# Exploring a nanobody interface with LAMTOR4

The target is late endosomal/lysosomal adaptor and MAPK and MTOR activator 4 (LAMTOR4) from Spizellomyces.

Target sequence: MSKSAETSSQEHTEVLTALSRSVPDQTGLLILNAVNGTVLASSGDLADDPATAKDVFGMIHDARKAVGATGKNEDLQRINVSLGSCVIVITADERHIYAVKKNN

Starting nanobody, numbered sequentially along the chain: QVQLVESGGGLVQAGDSLRLSCAASGLTGDILISGWFRQAPGREREFVASIFKRLGYPYGTDSVKGRFAISRDNAKNTMYLQMNSLKPEDTAVYYCAALASENEDTLVTYWGQGTQVTVSS

Predicted complex (target, then binder):
């Protein structure tokens, strides 16, 4: 049998690839560690794009800081970034940041 | 140790409904995405439907669209597949799968052991 790590990597890729189809019109998916911005998973147009991953992490960090500064005890729900021909939809919980790139 | 346990499979007639459940136990991290796959005899395993924890977008493939509905109860860490208007070609072993975080920087794929759905004419 292949090493456990090799088998897990194939299953991880298969599941991620299949599940990335679940967002209509999406062209890329990105999942980051919310604390340090490490790329945990990526697919499509967002695979091999560390610059976008860094920007997504920065945007969530700054938006959460701005929401906290209001003192209204509200949680950030979503950031939509319009980029001409596409939109990047960004959301987060305490542990993870999720970004989906979609055609307009 | 994380385990995914499917239930709700069985033998039914064409046109019947079944509801599959996938319960996660032993979870120390978060399930980020979960879904269902199926494998019929002599065929490769195929994707059926999925749902994101945070984004809330249920999705099903064209072959099951309109007949199957996926949902999730985050409080119970349980995912459901409602299967309506079943056809003999839906006969397969149905597996639930989840992409979950365990460590700060590690994602792990978990699979259930499968539940048989058999649809007779």
């Amino acid at each position: 049998m292949s090493k456990s790590a090799e088998t897990s990597s194939q299953e991880h890729t298969e599941v991620l690839t299949a599940l990335s189809r679940s967002v209509p019109d999406q062209t890329g998916l990105l999942i980051l560690n919310a604390v340090n911005g490490t790329v945990l998973a990526s697919s499509g147009d967002l695979a091999d794009d560390p610059a976008t991953a860094k920007d997504v992490f920065g945007m969530i960090h700054d938006a959460r800081k701005a929401v906290g500064a209001t003192g209204k005890n509200e949680d950030l729900q979503r950031i939509n970034v319009s980029l001409g021909s596409c939109v990047i939809v960004i959301t987060a919980d305490e542990r993870h940041i999720y970004a989906v790139k979609k055609n307009n | 140790q994380v385990q995914l346990v499917e239930s709700g499979g069985g033998l039914v007639q064409a046109g019947d409904s079944l509801r599959l459940s996938c319960a996660a136990s032993g979870l120390t991290g978060d399930i980020l995405i979960s879904g269902w796959f199926r494998q019929a005899p002599g065929r490769e395993r195929e994707f059926v439907a999925s749902i994101f924890k945070r984004l809330g977008y249920p999705y099903g493939t064209d072959s099951v669209k309109g007949r199957f509905a996926i949902s999730r109860d985050n409080a119970k860490n349980t995912m459901y597949l409602q299967m309506n208007s079943l056809k003999p070609e839906d006969t397969a072993v149905y597996y639930c799968a989840a992409l979950a975080s365990e460590n700060e920087d590690t994602l792990v794929t978990y699979w259930g052991q499968g539940t048989q759905v058999t649809v007779s004419s």

All structures and binding changes here are computed predictions, not experimental observations.

## 1. Leu99Thr and Asp105Trp

Q: How does the starting design, our first template, respond to Leu99Thr and Asp105Trp in CDR3?

A: The variant ranks lower. In the template, Leu99 rests against the target's helical His12 and Leu16, while Asp105 hydrogen-bonds to its Asn33. The variant has no reliably predicted binding mode, so neither substitution can be singled out.

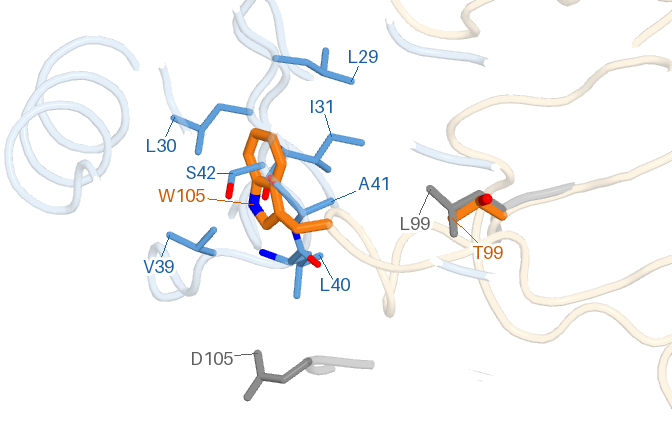
Asp105Trp and Leu99Thr are overlaid on the earlier pose near target Ile31, Leu40 and Ala41, with old side chains gray, new ones orange and target residues blue. Throughout, dashed lines are the polar contacts of just the one model drawn; the text goes by what most predictions agree on, which may be fewer bonds.

## 2. Leu99Arg and Asp105Glu

Q: What about Leu99Arg and Asp105Glu at the same positions?

A: This pair also ranks lower. Glutamate preserves the charge at 105, while arginine brings a charge to a partly hydrophobic site. That may be unfavorable, but the model again cannot place the nanobody with confidence.

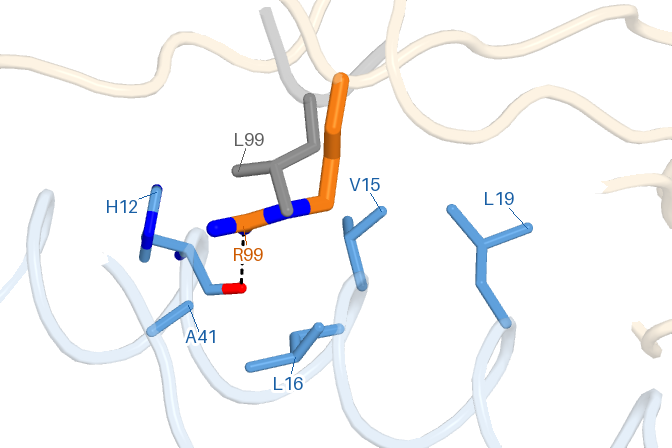
Leu99Arg is shown with target His12, Leu16 and Leu19.

## 3. Arg54Ser and Ser101Glu

Q: What happens with Arg54Ser in CDR2 and Ser101Glu in CDR3?

A: The variant ranks higher and becomes the template. Ser54 gives up arginine's hydrogen bonds to target Thr91 and the Ala92 backbone, lying instead against Asp93 and Tyr98. Ser101 only grazed the target's His96, whereas Glu101 hydrogen-bonds to it and forms a salt bridge with Arg95. That charge pairing plausibly helps, though the substitutions are not tested separately.

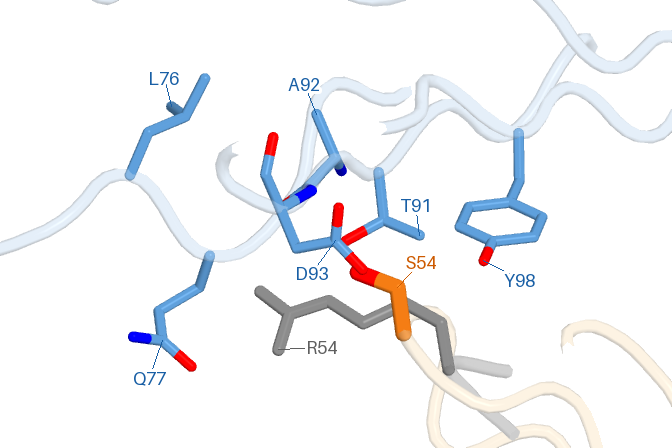
Arg54Ser is shown with target Thr91, Ala92, Asp93 and Tyr98.

## 4. Glu104Arg and Thr109Met

Q: How do Glu104Arg and Thr109Met in CDR3 fare?

A: They rank lower. Position 104 has no lasting target contact with either charge, and Met109 leans on the target's helical Val15 just as threonine did. The contacts offer no clear explanation.

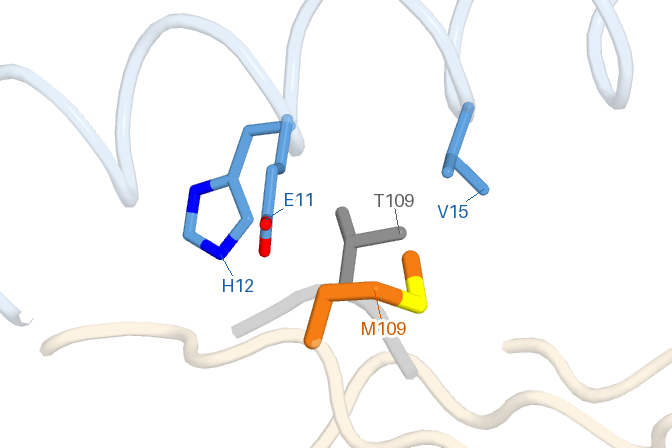
Thr109Met is shown with target Glu11, His12 and Val15.

## 5. Tyr57Phe and Leu107Val

Q: What comes of Tyr57Phe in CDR2 with Leu107Val in CDR3?

A: The design ranks far higher, and both substitutions enter the template. Tyr57 had no stable partner, but Phe57 settles onto the target's sheet at Val89, Thr91, Tyr98, Ala99 and Val100. Losing the hydroxyl probably makes the ring easier to bury on this largely nonpolar surface.

Val107 keeps leucine's contacts with target His12 and Leu40, which points toward Phe57 without proving it responsible. The binder's Ser54 also gains a hydrogen bond to target Thr91.

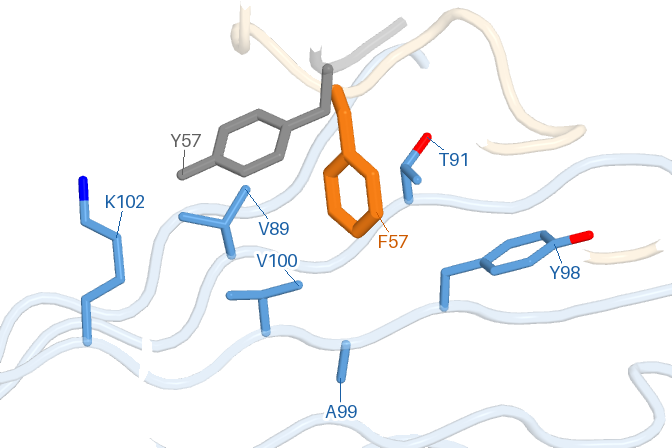
Tyr57Phe is shown with target Val89, Thr91, Tyr98 and Val100.

## 6. Phe52Ile and Gly56Ala

Q: Where do Phe52Ile and Gly56Ala, both in CDR2, leave the design?

A: It ranks far lower. Ile52 retains target Leu29 and Tyr98 but trades Val23 for Ser22. Ala56 lacks glycine's backbone hydrogen bond to target Arg78, and the binder's Ser50 and Ser54 lose hydrogen bonds too. The loop's fit seems to be disturbed beyond the substituted sites.

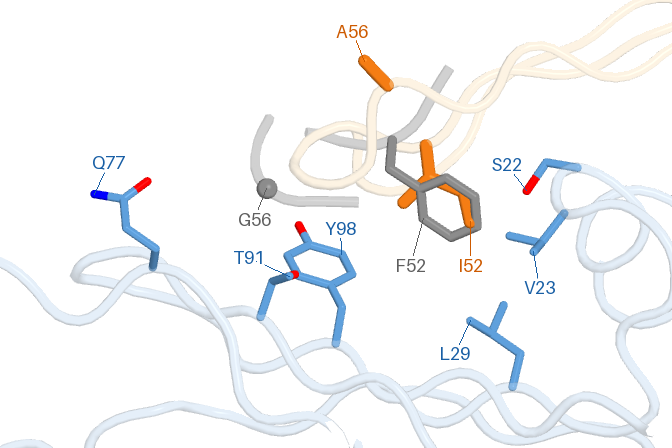
Phe52Ile and Gly56Ala are shown with target Ser22, Val23, Leu29 and Tyr98.

## 7. Gly35Leu and Ser54His

Q: What is the effect of Gly35Leu in CDR1 and Ser54His in CDR2?

A: The variant ranks far lower. Gly35 hardly reached the target's Leu19, while Leu35 meets Val15. His54 spreads over target Thr91, Ala92, Asp93 and Tyr98 but loses serine's hydrogen bond. The nanobody shifts, and its Phe37, Phe47 and Ser50 lose contacts with Leu19, suggesting that the added bulk displaces it along the helix.

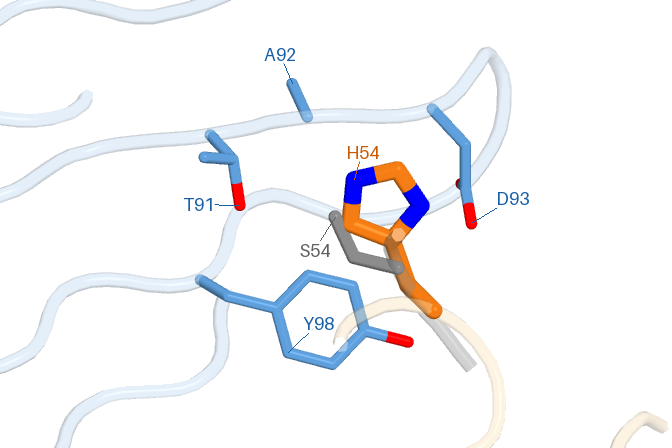
Ser54His is shown with target Thr91, Ala92, Asp93 and Tyr98.

## 8. Leu32Gly and Ala97Ser

Q: How does the template take Leu32Gly in CDR1 and Ala97Ser in CDR3?

A: The result ranks far lower. Leu32 nestled against target Ile31 and His96, with a backbone hydrogen bond to Tyr98, and glycine keeps none of this. Position 97 only brushes the helix either way. The pose moves and the binder's Asp30 loses its salt bridge to target Arg95, so Leu32 may serve as an anchor.

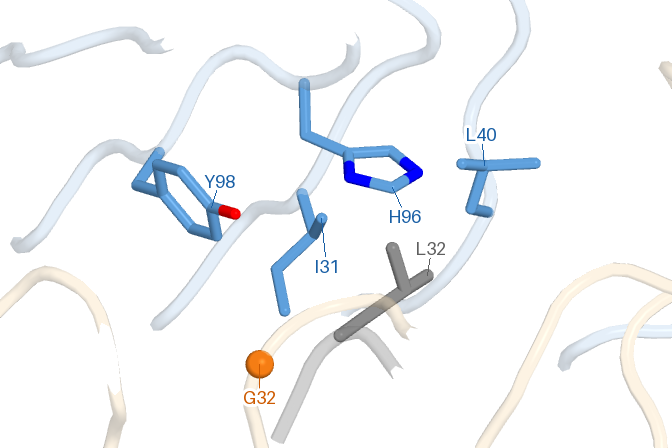
Leu32Gly is shown with target Ile31, His96 and Tyr98.

## 9. Phe52Leu and Leu99Trp

Q: What follows from Phe52Leu in CDR2 and Leu99Trp in CDR3?

A: This combination ranks far lower. Trp99 adds a hydrogen bond to leucine's partner, target His12, and reaches Leu16, Leu40 and Ala41. Leu52, however, keeps Leu29 while losing Val23 and Tyr98. A broad ring may be needed to span that patch, although tryptophan could carry its own cost.

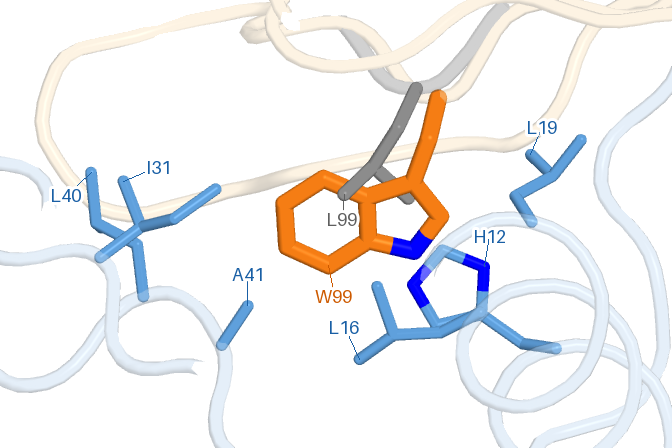
Leu99Trp is shown with target His12, Leu16, Leu40 and Ala41.

## 10. Ser54Leu and Gly56Glu

Q: How do Ser54Leu and Gly56Glu in CDR2 compare with the template?

A: They rank lower. Leu54 touches target Ala92, Asp93, His96 and Tyr98 but cannot make serine's hydrogen bond to Thr91. Glu56 loses the backbone bond to target Arg78 and forms no salt bridge in return. The binder's Phe57 also parts from Val89, Thr91 and Tyr98, a likely contributor to the drop.

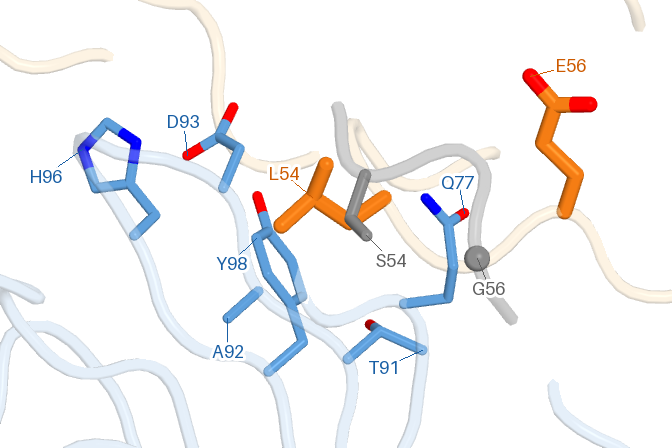
Ser54Leu and Gly56Glu are shown with target Gln77, Thr91, Asp93 and Tyr98.

## 11. Phe52Ile and Phe57Leu

Q: What if CDR2 carries Phe52Ile and Phe57Leu?

A: The variant ranks far lower. Ile52 holds on to target Tyr98 but loses Val23 and Leu29, while Leu57 finds no steady footing on the sheet. The binder's Gly56 also loses its bond to target Arg78. Both replacements are hydrophobic, so the size and flat shape of the rings probably matter.

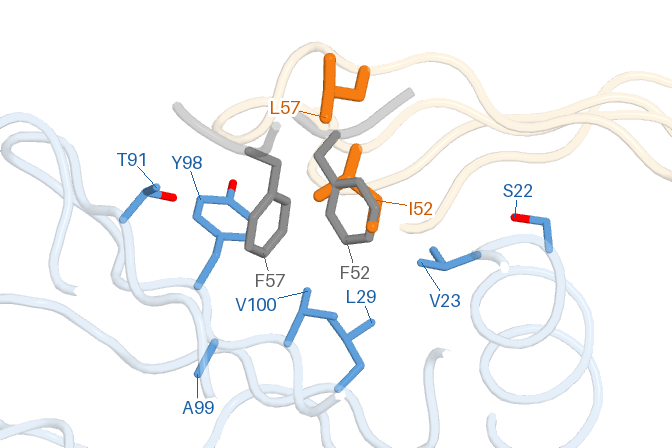
Phe52Ile and Phe57Leu are shown with target Val23, Leu29, Tyr98 and Val100.

## 12. Glu102Val and Val108Ser

Q: What do Glu102Val and Val108Ser do in CDR3?

A: They rank higher, giving a new template. Position 102 has no persistent target contact before or after. Val108 had none either, but Ser108 hydrogen-bonds to Glu6 in the target's N-terminal segment, and the backbone of framework Leu4 bonds to target Ser4. Engaging this segment may outweigh the contacts that the binder's Leu99 and Val107 lose with His12.

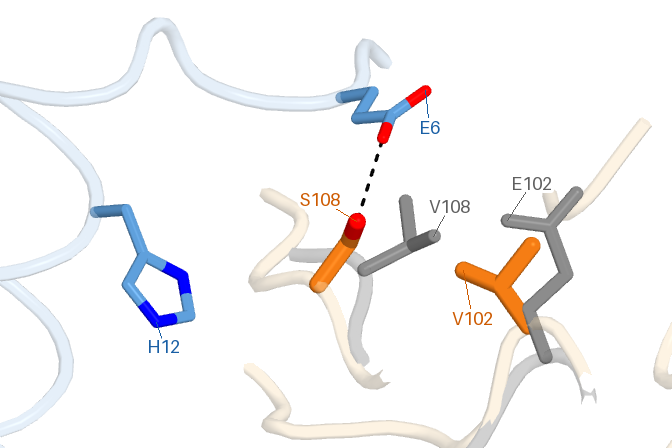
Val108Ser and Glu102Val are shown with target Glu6 and His12.

## 13. Glu101Gln and Thr106Tyr

Q: How does the design respond to Glu101Gln and Thr106Tyr in CDR3?

A: It ranks about the same, and the template stays. Neutral Gln101 keeps the hydrogen bond to target His96 but forfeits the Arg95 salt bridge. Thr106 merely skimmed target Leu40, whereas Tyr106 hydrogen-bonds to Glu6. The gain and loss may cancel, or both may be minor.

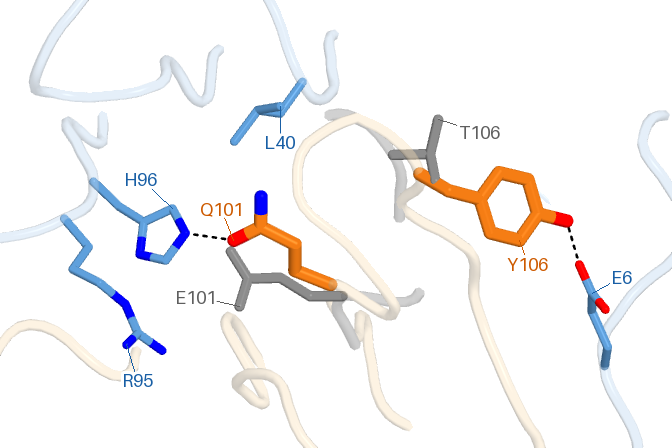
Glu101Gln and Thr106Tyr are shown with target Glu6, Leu40, Arg95 and His96.

## 14. Gly56Leu and Leu99Met

Q: What happens when Gly56Leu in CDR2 accompanies Leu99Met in CDR3?

A: The pair ranks lower. Leu56 preserves the backbone bond to target Arg78 and adds Gln77, while Met99 extends from Leu16 to His12 and Ala41. These local gains leave the result unexplained, though the binder's Ile33, Phe52 and Lys53 lose some packing.

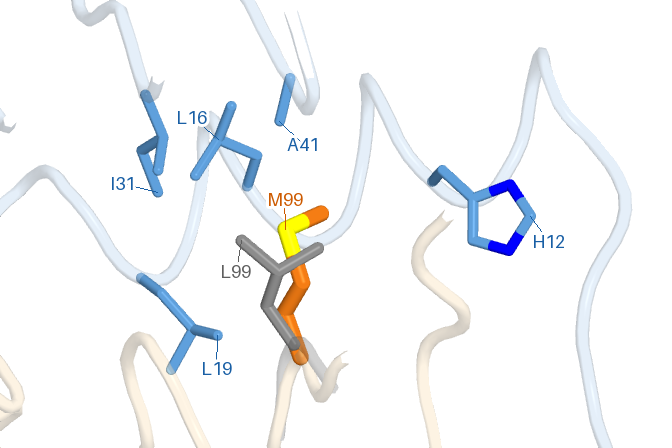
Leu99Met is shown with target His12, Leu16 and Ala41.

## 15. Ser54Tyr and Tyr110Ile

Q: Where does Ser54Tyr in CDR2 with Tyr110Ile in CDR3 place?

A: It ranks far lower. Tyr54 exchanges the hydrogen bond to target Thr91 and the Tyr98 contact for packing against Asp93. Ile110 loses tyrosine's contact with target Glu6, and the bond between framework Leu4 and target Ser4 disappears. Weakening either region could account for the fall.

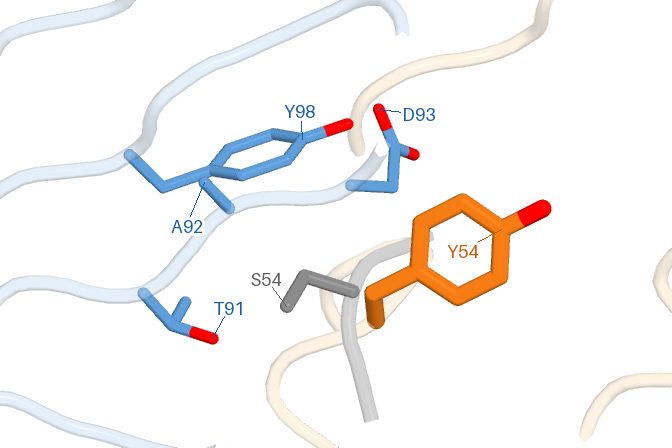
Ser54Tyr is shown with target Thr91, Asp93 and Tyr98.

## 16. Ser54Gly and Gly56Leu

Q: What about Ser54Gly together with Gly56Leu in CDR2?

A: The variant ranks lower. Gly54 loses serine's contacts with target Thr91 and Tyr98, while Leu56 keeps the Arg78 backbone bond and leans on Thr91. Smallness alone may not suffice at 54, though Leu56 could also be responsible.

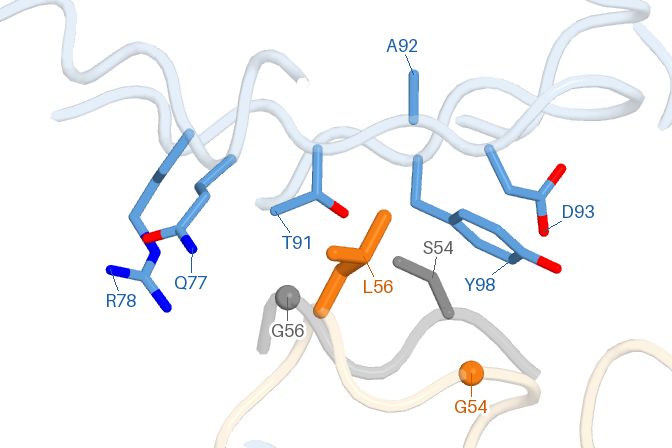
Gly56Leu and Ser54Gly are shown with target Arg78, Thr91 and Tyr98.

## 17. Asp30Ser and Thr109Arg

Q: What results from Asp30Ser in CDR1 and Thr109Arg in CDR3?

A: The design ranks far lower. Ser30 loses aspartate's salt bridge to target Arg95 and its contact with His96. In this template, Thr109 hydrogen-bonds to target Thr7 and His12 through both backbone and side chain, and rests on Val15. Arg109 scarcely reaches His12, perhaps because it is too long for that close fit.

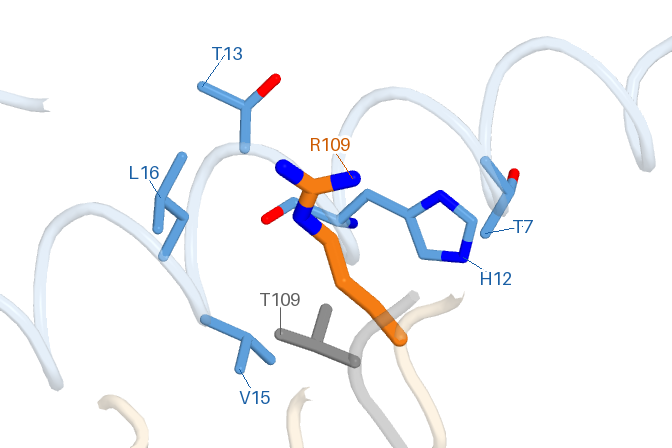
Thr109Arg is shown with target Thr7, His12 and Val15.

## What this target wants from a binder

The best design is variant 12, which ranks far higher than the start in predicted binding and has a confidently modelled interface. It carries Arg54Ser, Tyr57Phe, Ser101Glu, Glu102Val, Leu107Val and Val108Ser.

Final sequence: QVQLVESGGGLVQAGDSLRLSCAASGLTGDILISGWFRQAPGREREFVASIFKSLGFPYGTDSVKGRFAISRDNAKNTMYLQMNSLKPEDTAVYYCAALAEVNEDTVSTYWGQGTQVTVSS

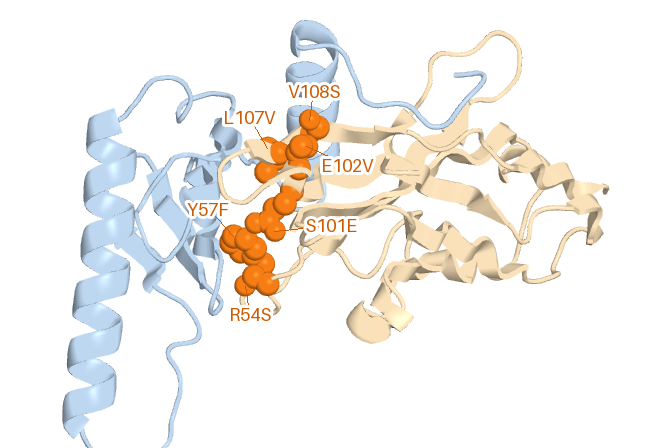
The final complex shows the target in pale blue, the binder in pale orange and side chains that differ from the start as orange spheres.

Because substitutions came in pairs, individual preferences are inferences. On the target's sheet, the predictions favor phenylalanine at binder positions 52 and 57, around Leu29, Val89, Tyr98 and Val100, with Leu32 against Ile31. Between the rings, they favor a small hydrogen-bonding serine at 54 facing Thr91, and glycine at 56.

Along the target's helix, the modelled interface rests on the binder's Phe37, Phe47, Ser50, Leu99 and Trp111. Polar contacts complete it: the binder's Ser108, Thr109 and Tyr110 engage target Glu6, Thr7 and His12, while Asp30 and Glu101 pair with Arg95, although the charge at 101 may be negotiable.

The predictions argue against aliphatic replacements for the CDR2 rings, bulk at 35, 54 or 56, stripping the side chain from 32, replacing Leu99, and long side chains at 109. Extra contacts at one position often come with losses elsewhere, so they are not enough to expect a better design.